User: The target is an HMA domain-containing protein from a Sphingobacteriales bacterium.

Target sequence: MLEIFKTDVTNKEQASSIICLLNQHIPHCKVNFDLHDCDKILRVTGDSIPVNTIIKLISANGITCIQLN

Starting antibody Fv, numbered sequentially along each chain: VH: EVQLVESGGGVVQPGRSLRLSCAASGFTGPPLNMHWVRQAPGKGLEWVAVIFILTGLIYYADSVKGRFTISRDNSKSTLYLQMNNLRAEDTAVYYCARVDMIYDGGKLEVILALAYWGQGTLVTVSS VL: QSVLTQPPSVSAAPGQKVTISCSGSSSNIGSQYVSWYQQLPGTAPKLLIYDDNKRPSGIPDRFSGSKSGTSATLGITGLQTGDEADYYCGTFDAILRGWVFGGGTKLTVL

Expert: All structures and outcomes here are computed, not measured by experiment.

User: What happens to binding if we go with heavy L108I?

Expert: Predicted binding gets weaker. Heavy Leu108, in CDR-H3, rests against target His25, Thr53 and Leu57, and the isoleucine variant cannot be placed reliably. Isoleucine is just as hydrophobic but branches nearer the backbone, so shape probably matters here.

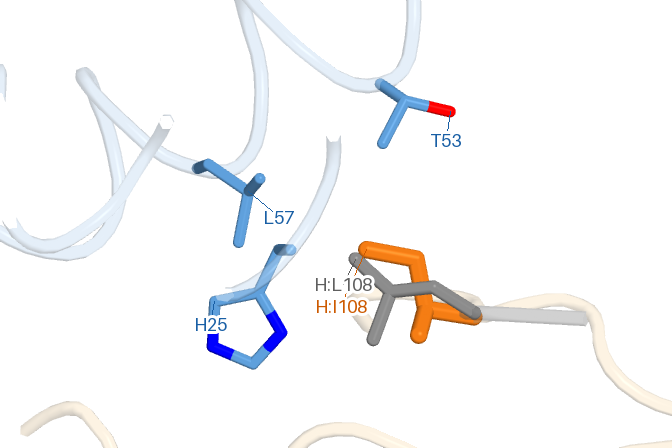
Heavy L108I, with the old side chain gray, the new one orange, and target His25, Thr53 and Leu57 blue. The close-ups each come from a single predicted structure, whose polar contacts are dashed; the description keeps to bonds found in a majority of the models.

User: Is heavy L32G an improvement over the running best?

Expert: No, it is a large predicted step backward. Heavy Leu32 in CDR-H1 lies against target Ala60, and with glycine no dependable complex emerges. Removing the side chain likely sacrifices that packing and loosens the loop.

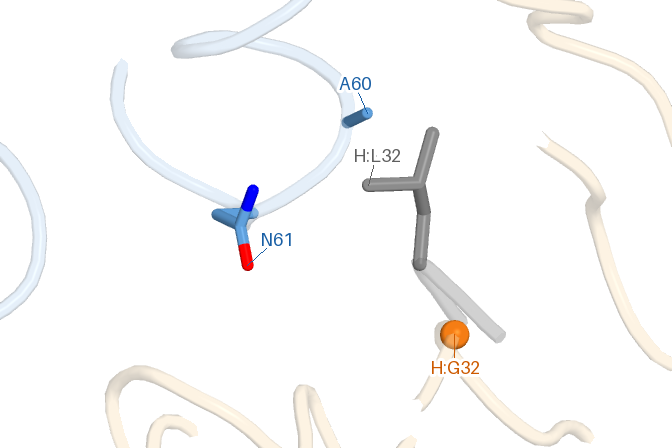
Heavy L32G with target Ala60 and Asn61.

User: What does heavy L57Y do to affinity?

Expert: It leaves predicted affinity about the same. Heavy Leu57 in CDR-H2 covers target Gly62. Tyrosine keeps that contact and hydrogen-bonds to target Gln14, which heavy Thr55 now also touches. The contacts don't explain why these additions bring no gain, and leucine stays.

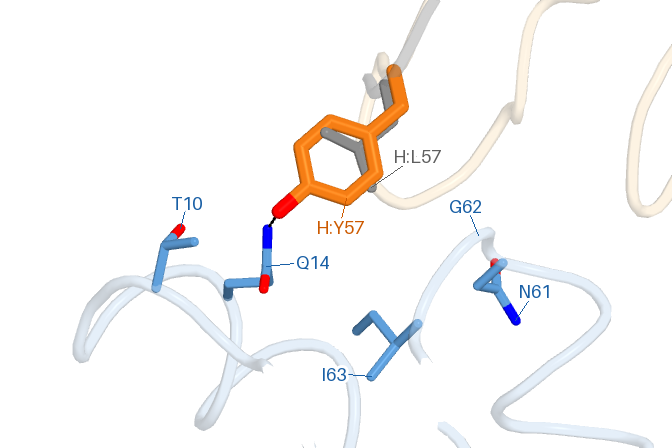
Heavy L57Y with target Gln14, Gly62 and nearby residues.

User: What happens with heavy L112Q?

Expert: Binding is predicted to weaken. Heavy Leu112 in CDR-H3 sits against target Lys56 and Ala60, while the glutamine variant's placement is uncertain. A polar amide is probably a poorer partner for alanine's methyl group and lysine's hydrocarbon stem.

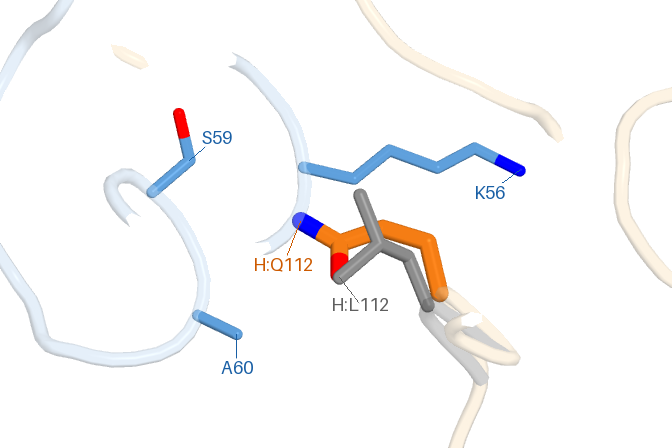
Heavy L112Q with target Lys56, Ser59 and Ala60.

User: Does heavy L112Y improve on the running best?

Expert: No, predicted binding is far worse. Leucine's fit against target Lys56 and Ala60 gives way to an unresolved binding mode. Tyrosine may be too bulky, and together with glutamine it suggests a need for a medium-sized, nonpolar side chain.

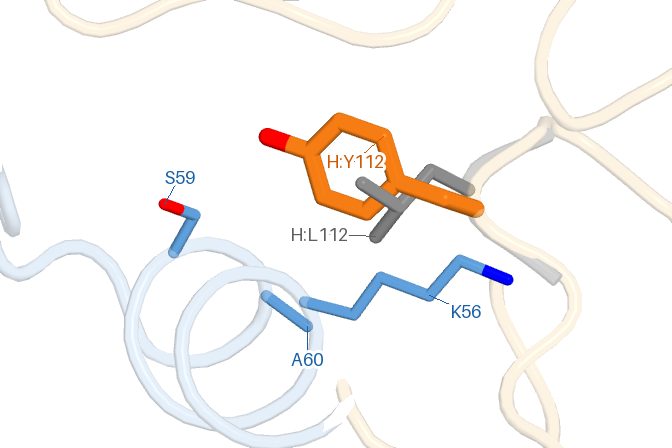
Heavy L112Y with target Lys56, Ser59 and Ala60.

User: How does heavy Y59L affect affinity?

Expert: Computed affinity hardly moves. Heavy Tyr59 in CDR-H2 only grazes target Gly62, and leucine makes no lasting contact, so there seems little to lose. The starting design remains the running best.

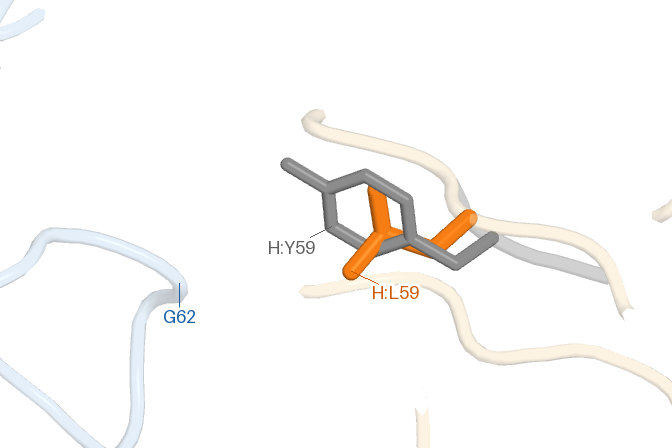
Heavy Y59L with target Gly62.

User: What happens to binding with heavy V110Y?

Expert: It gets much weaker in the prediction. Heavy Val110 in CDR-H3 nestles against target Lys56 and Leu57, and its backbone hydrogen-bonds to that lysine. The variant has no trustworthy bound arrangement. The large ring may crowd the target helix and displace the backbone bond.

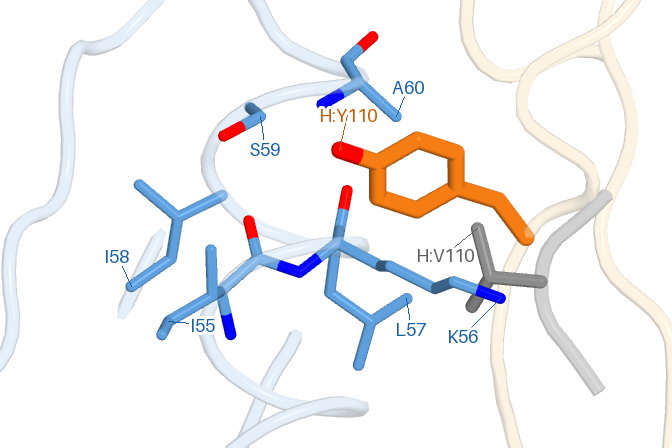
Heavy V110Y laid onto the earlier design's pose, with target residues Ile55 through Ala60.

User: Is heavy L54W better than the running best?

Expert: Yes, it is a predicted improvement. Heavy Leu54 in CDR-H2 touches target Ser17, Leu21 and Asn61. Tryptophan still meets Leu21 and Asn61, reaches target Cys20 and Gln24, and hydrogen-bonds through its backbone to Ser17 and Asn61. Its broad ring plausibly covers more of this helical surface. This variant becomes the running best.

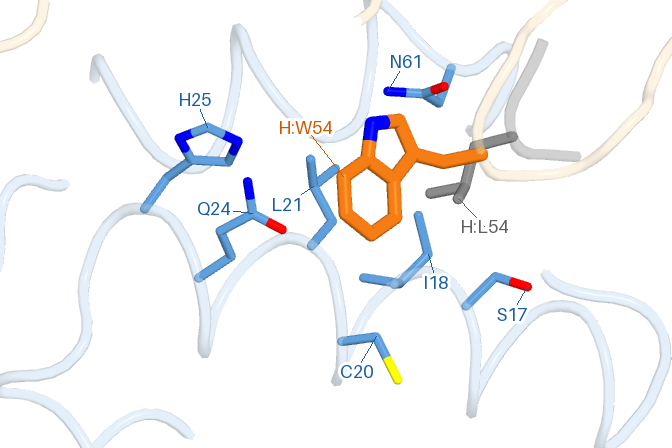
Heavy L54W with target Ser17, Cys20, Leu21, Gln24 and Asn61.

User: What does light Y33E do to affinity?

Expert: It sharply reduces predicted affinity. Light Tyr33 in CDR-L1 leans on target Lys56. Glutamate could in principle pair with that charge, but the variant finds no convincing fit. The ring's packing apparently supplies something a negative charge cannot replace.

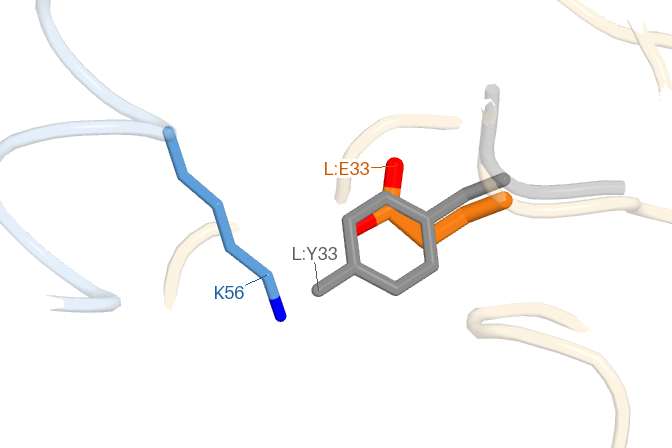
Light Y33E with target Lys56.

User: What if we go with heavy T55V?

Expert: Modelled binding gets much weaker. Heavy Thr55 in CDR-H2 contacts target Ile18 and Asn61 and hydrogen-bonds to the latter's backbone. With valine, the complex is poorly defined. Valine has nearly the same shape but no hydroxyl, which points to the hydrogen bond as the likely loss.

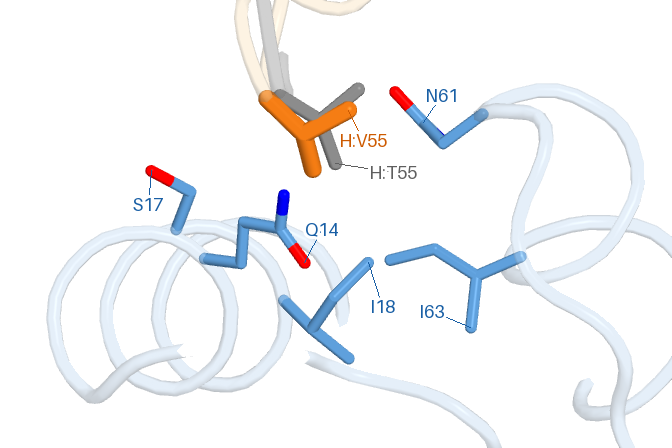
Heavy T55V with target Ile18, Asn61 and nearby residues.

User: Does heavy M101F beat the running best?

Expert: No, it is predicted to be a step backward. Heavy Met101 in CDR-H3 lies against target His25 and Leu57, and so does phenylalanine. The contacts alone don't explain the drop, though a rigid ring may fit less comfortably than a flexible chain.

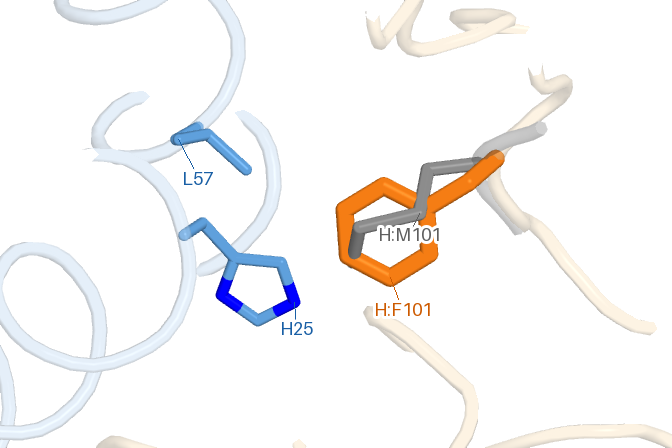
Heavy M101F with target His25 and Leu57.

User: And what does heavy M101N do to affinity?

Expert: It leaves expected affinity roughly unchanged. Asparagine trades methionine's packing against target His25 and Leu57 for a hydrogen bond to His25, and the exchange seems to be even. The running best keeps methionine.

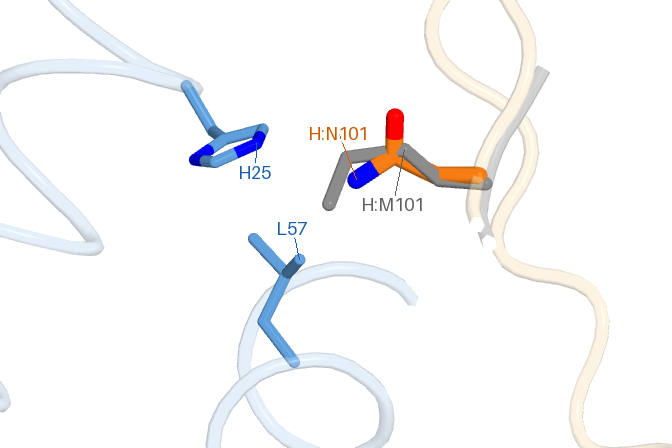
Heavy M101N with target His25 and Leu57.

User: What happens to binding with light D51K?

Expert: Predicted binding falls steeply. Light Asp51 in CDR-L2 forms a salt bridge with target Lys56, and the variant cannot be positioned with confidence. Reversing the charge probably turns attraction into repulsion.

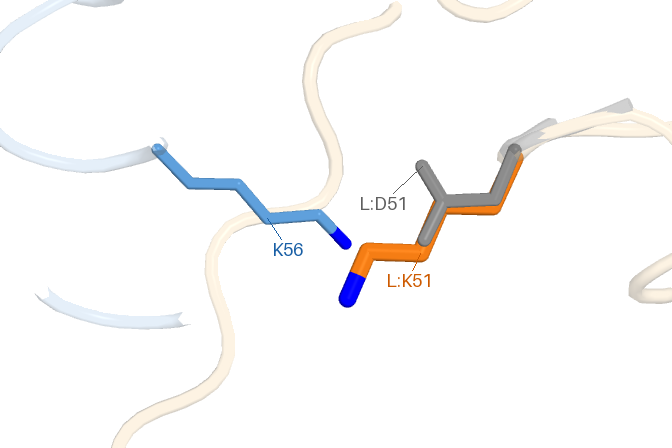
Light D51K laid onto the earlier design's pose, with target Lys56.

User: Is heavy E109L an improvement over the running best?

Expert: Yes, predicted binding improves. Neither glutamate nor leucine at this CDR-H3 position touches the target consistently, so direct contacts don't explain it. Elsewhere, light Lys54 no longer sits close to target Lys56, which may ease repulsion between them. The mutation is carried forward alongside heavy L54W.

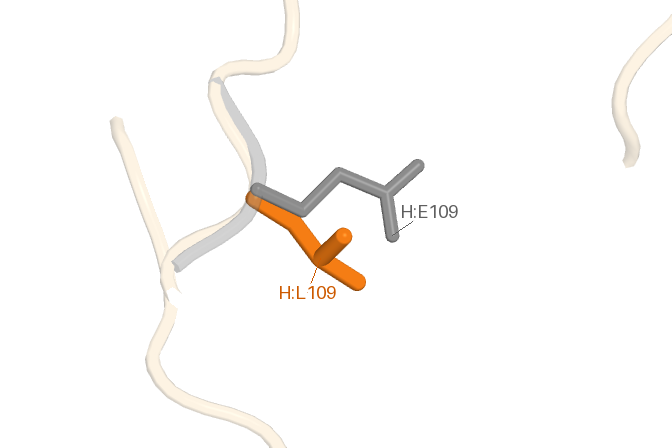
Heavy E109L, with no target residue close enough to be drawn.

User: What does heavy V99F do to affinity?

Expert: It raises predicted affinity. Heavy Val99 in CDR-H3 has no persistent target contact, whereas phenylalanine reaches target Ala60. Heavy Leu108 also gains a hydrogen bond from its backbone to target Thr53. The ring may fill a gap and help seat the loop. This variant becomes the running best.

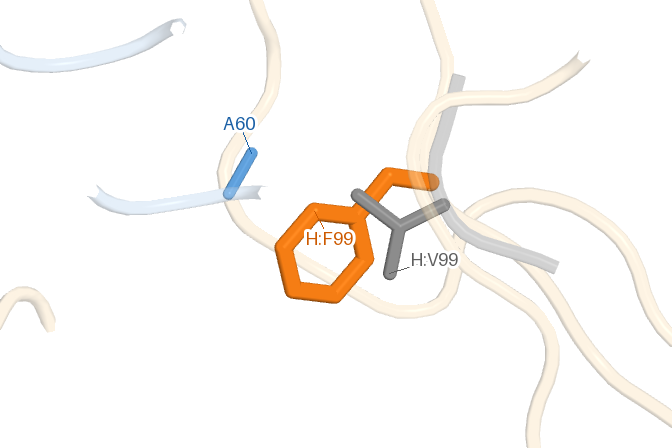
Heavy V99F with target Ala60.

User: Which design is best overall?

Expert: The one combining heavy L54W, E109L and V99F. It is predicted to bind far better than the start, with a confidently modelled interface.

Its sequence: VH: EVQLVESGGGVVQPGRSLRLSCAASGFTGPPLNMHWVRQAPGKGLEWVAVIFIWTGLIYYADSVKGRFTISRDNSKSTLYLQMNNLRAEDTAVYYCARFDMIYDGGKLLVILALAYWGQGTLVTVSS VL: QSVLTQPPSVSAAPGQKVTISCSGSSSNIGSQYVSWYQQLPGTAPKLLIYDDNKRPSGIPDRFSGSKSGTSATLGITGLQTGDEADYYCGTFDAILRGWVFGGGTKLTVL

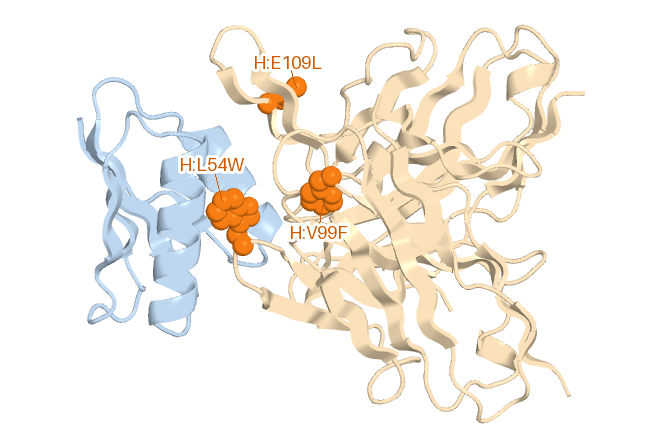
The whole final complex, with the target pale blue, the binder pale orange, and side chains that differ from the start as orange spheres.

User: What does this target want from a binder?

Expert: The predictions favor well-fitted nonpolar side chains along the target helix carrying Lys56, Leu57 and Ala60. Heavy Leu32, Leu108, Val110 and Leu112 supply that packing, joined by the ring of heavy Phe99. Heavy Trp54 spreads a broad aromatic surface around target Leu21, while heavy Phe52 covers target Ala60 through Gly62.

They also favor specific polar partners: heavy Asn33 and Thr55 for the backbone of target Ala60 and Asn61, heavy Tyr103 for target His25, and light Arg97 for target Asp8. Target Lys56 appears best served by both the acid of light Asp51 and the ring of light Tyr33. Away from direct contact, leucine is preferred to glutamate at heavy 109. There is some latitude elsewhere, with heavy 57 tolerating tyrosine, heavy 59 leucine and heavy 101 asparagine.

The predictions argue against aromatic bulk at heavy 101, 110 or 112, a polar amide at heavy 112, altered branching at heavy 108, and stripping the side chain from heavy 32 or the hydroxyl from heavy 55. Near target Lys56, they disfavor replacing the ring at light 33 with an acid or putting a positive charge at light 51.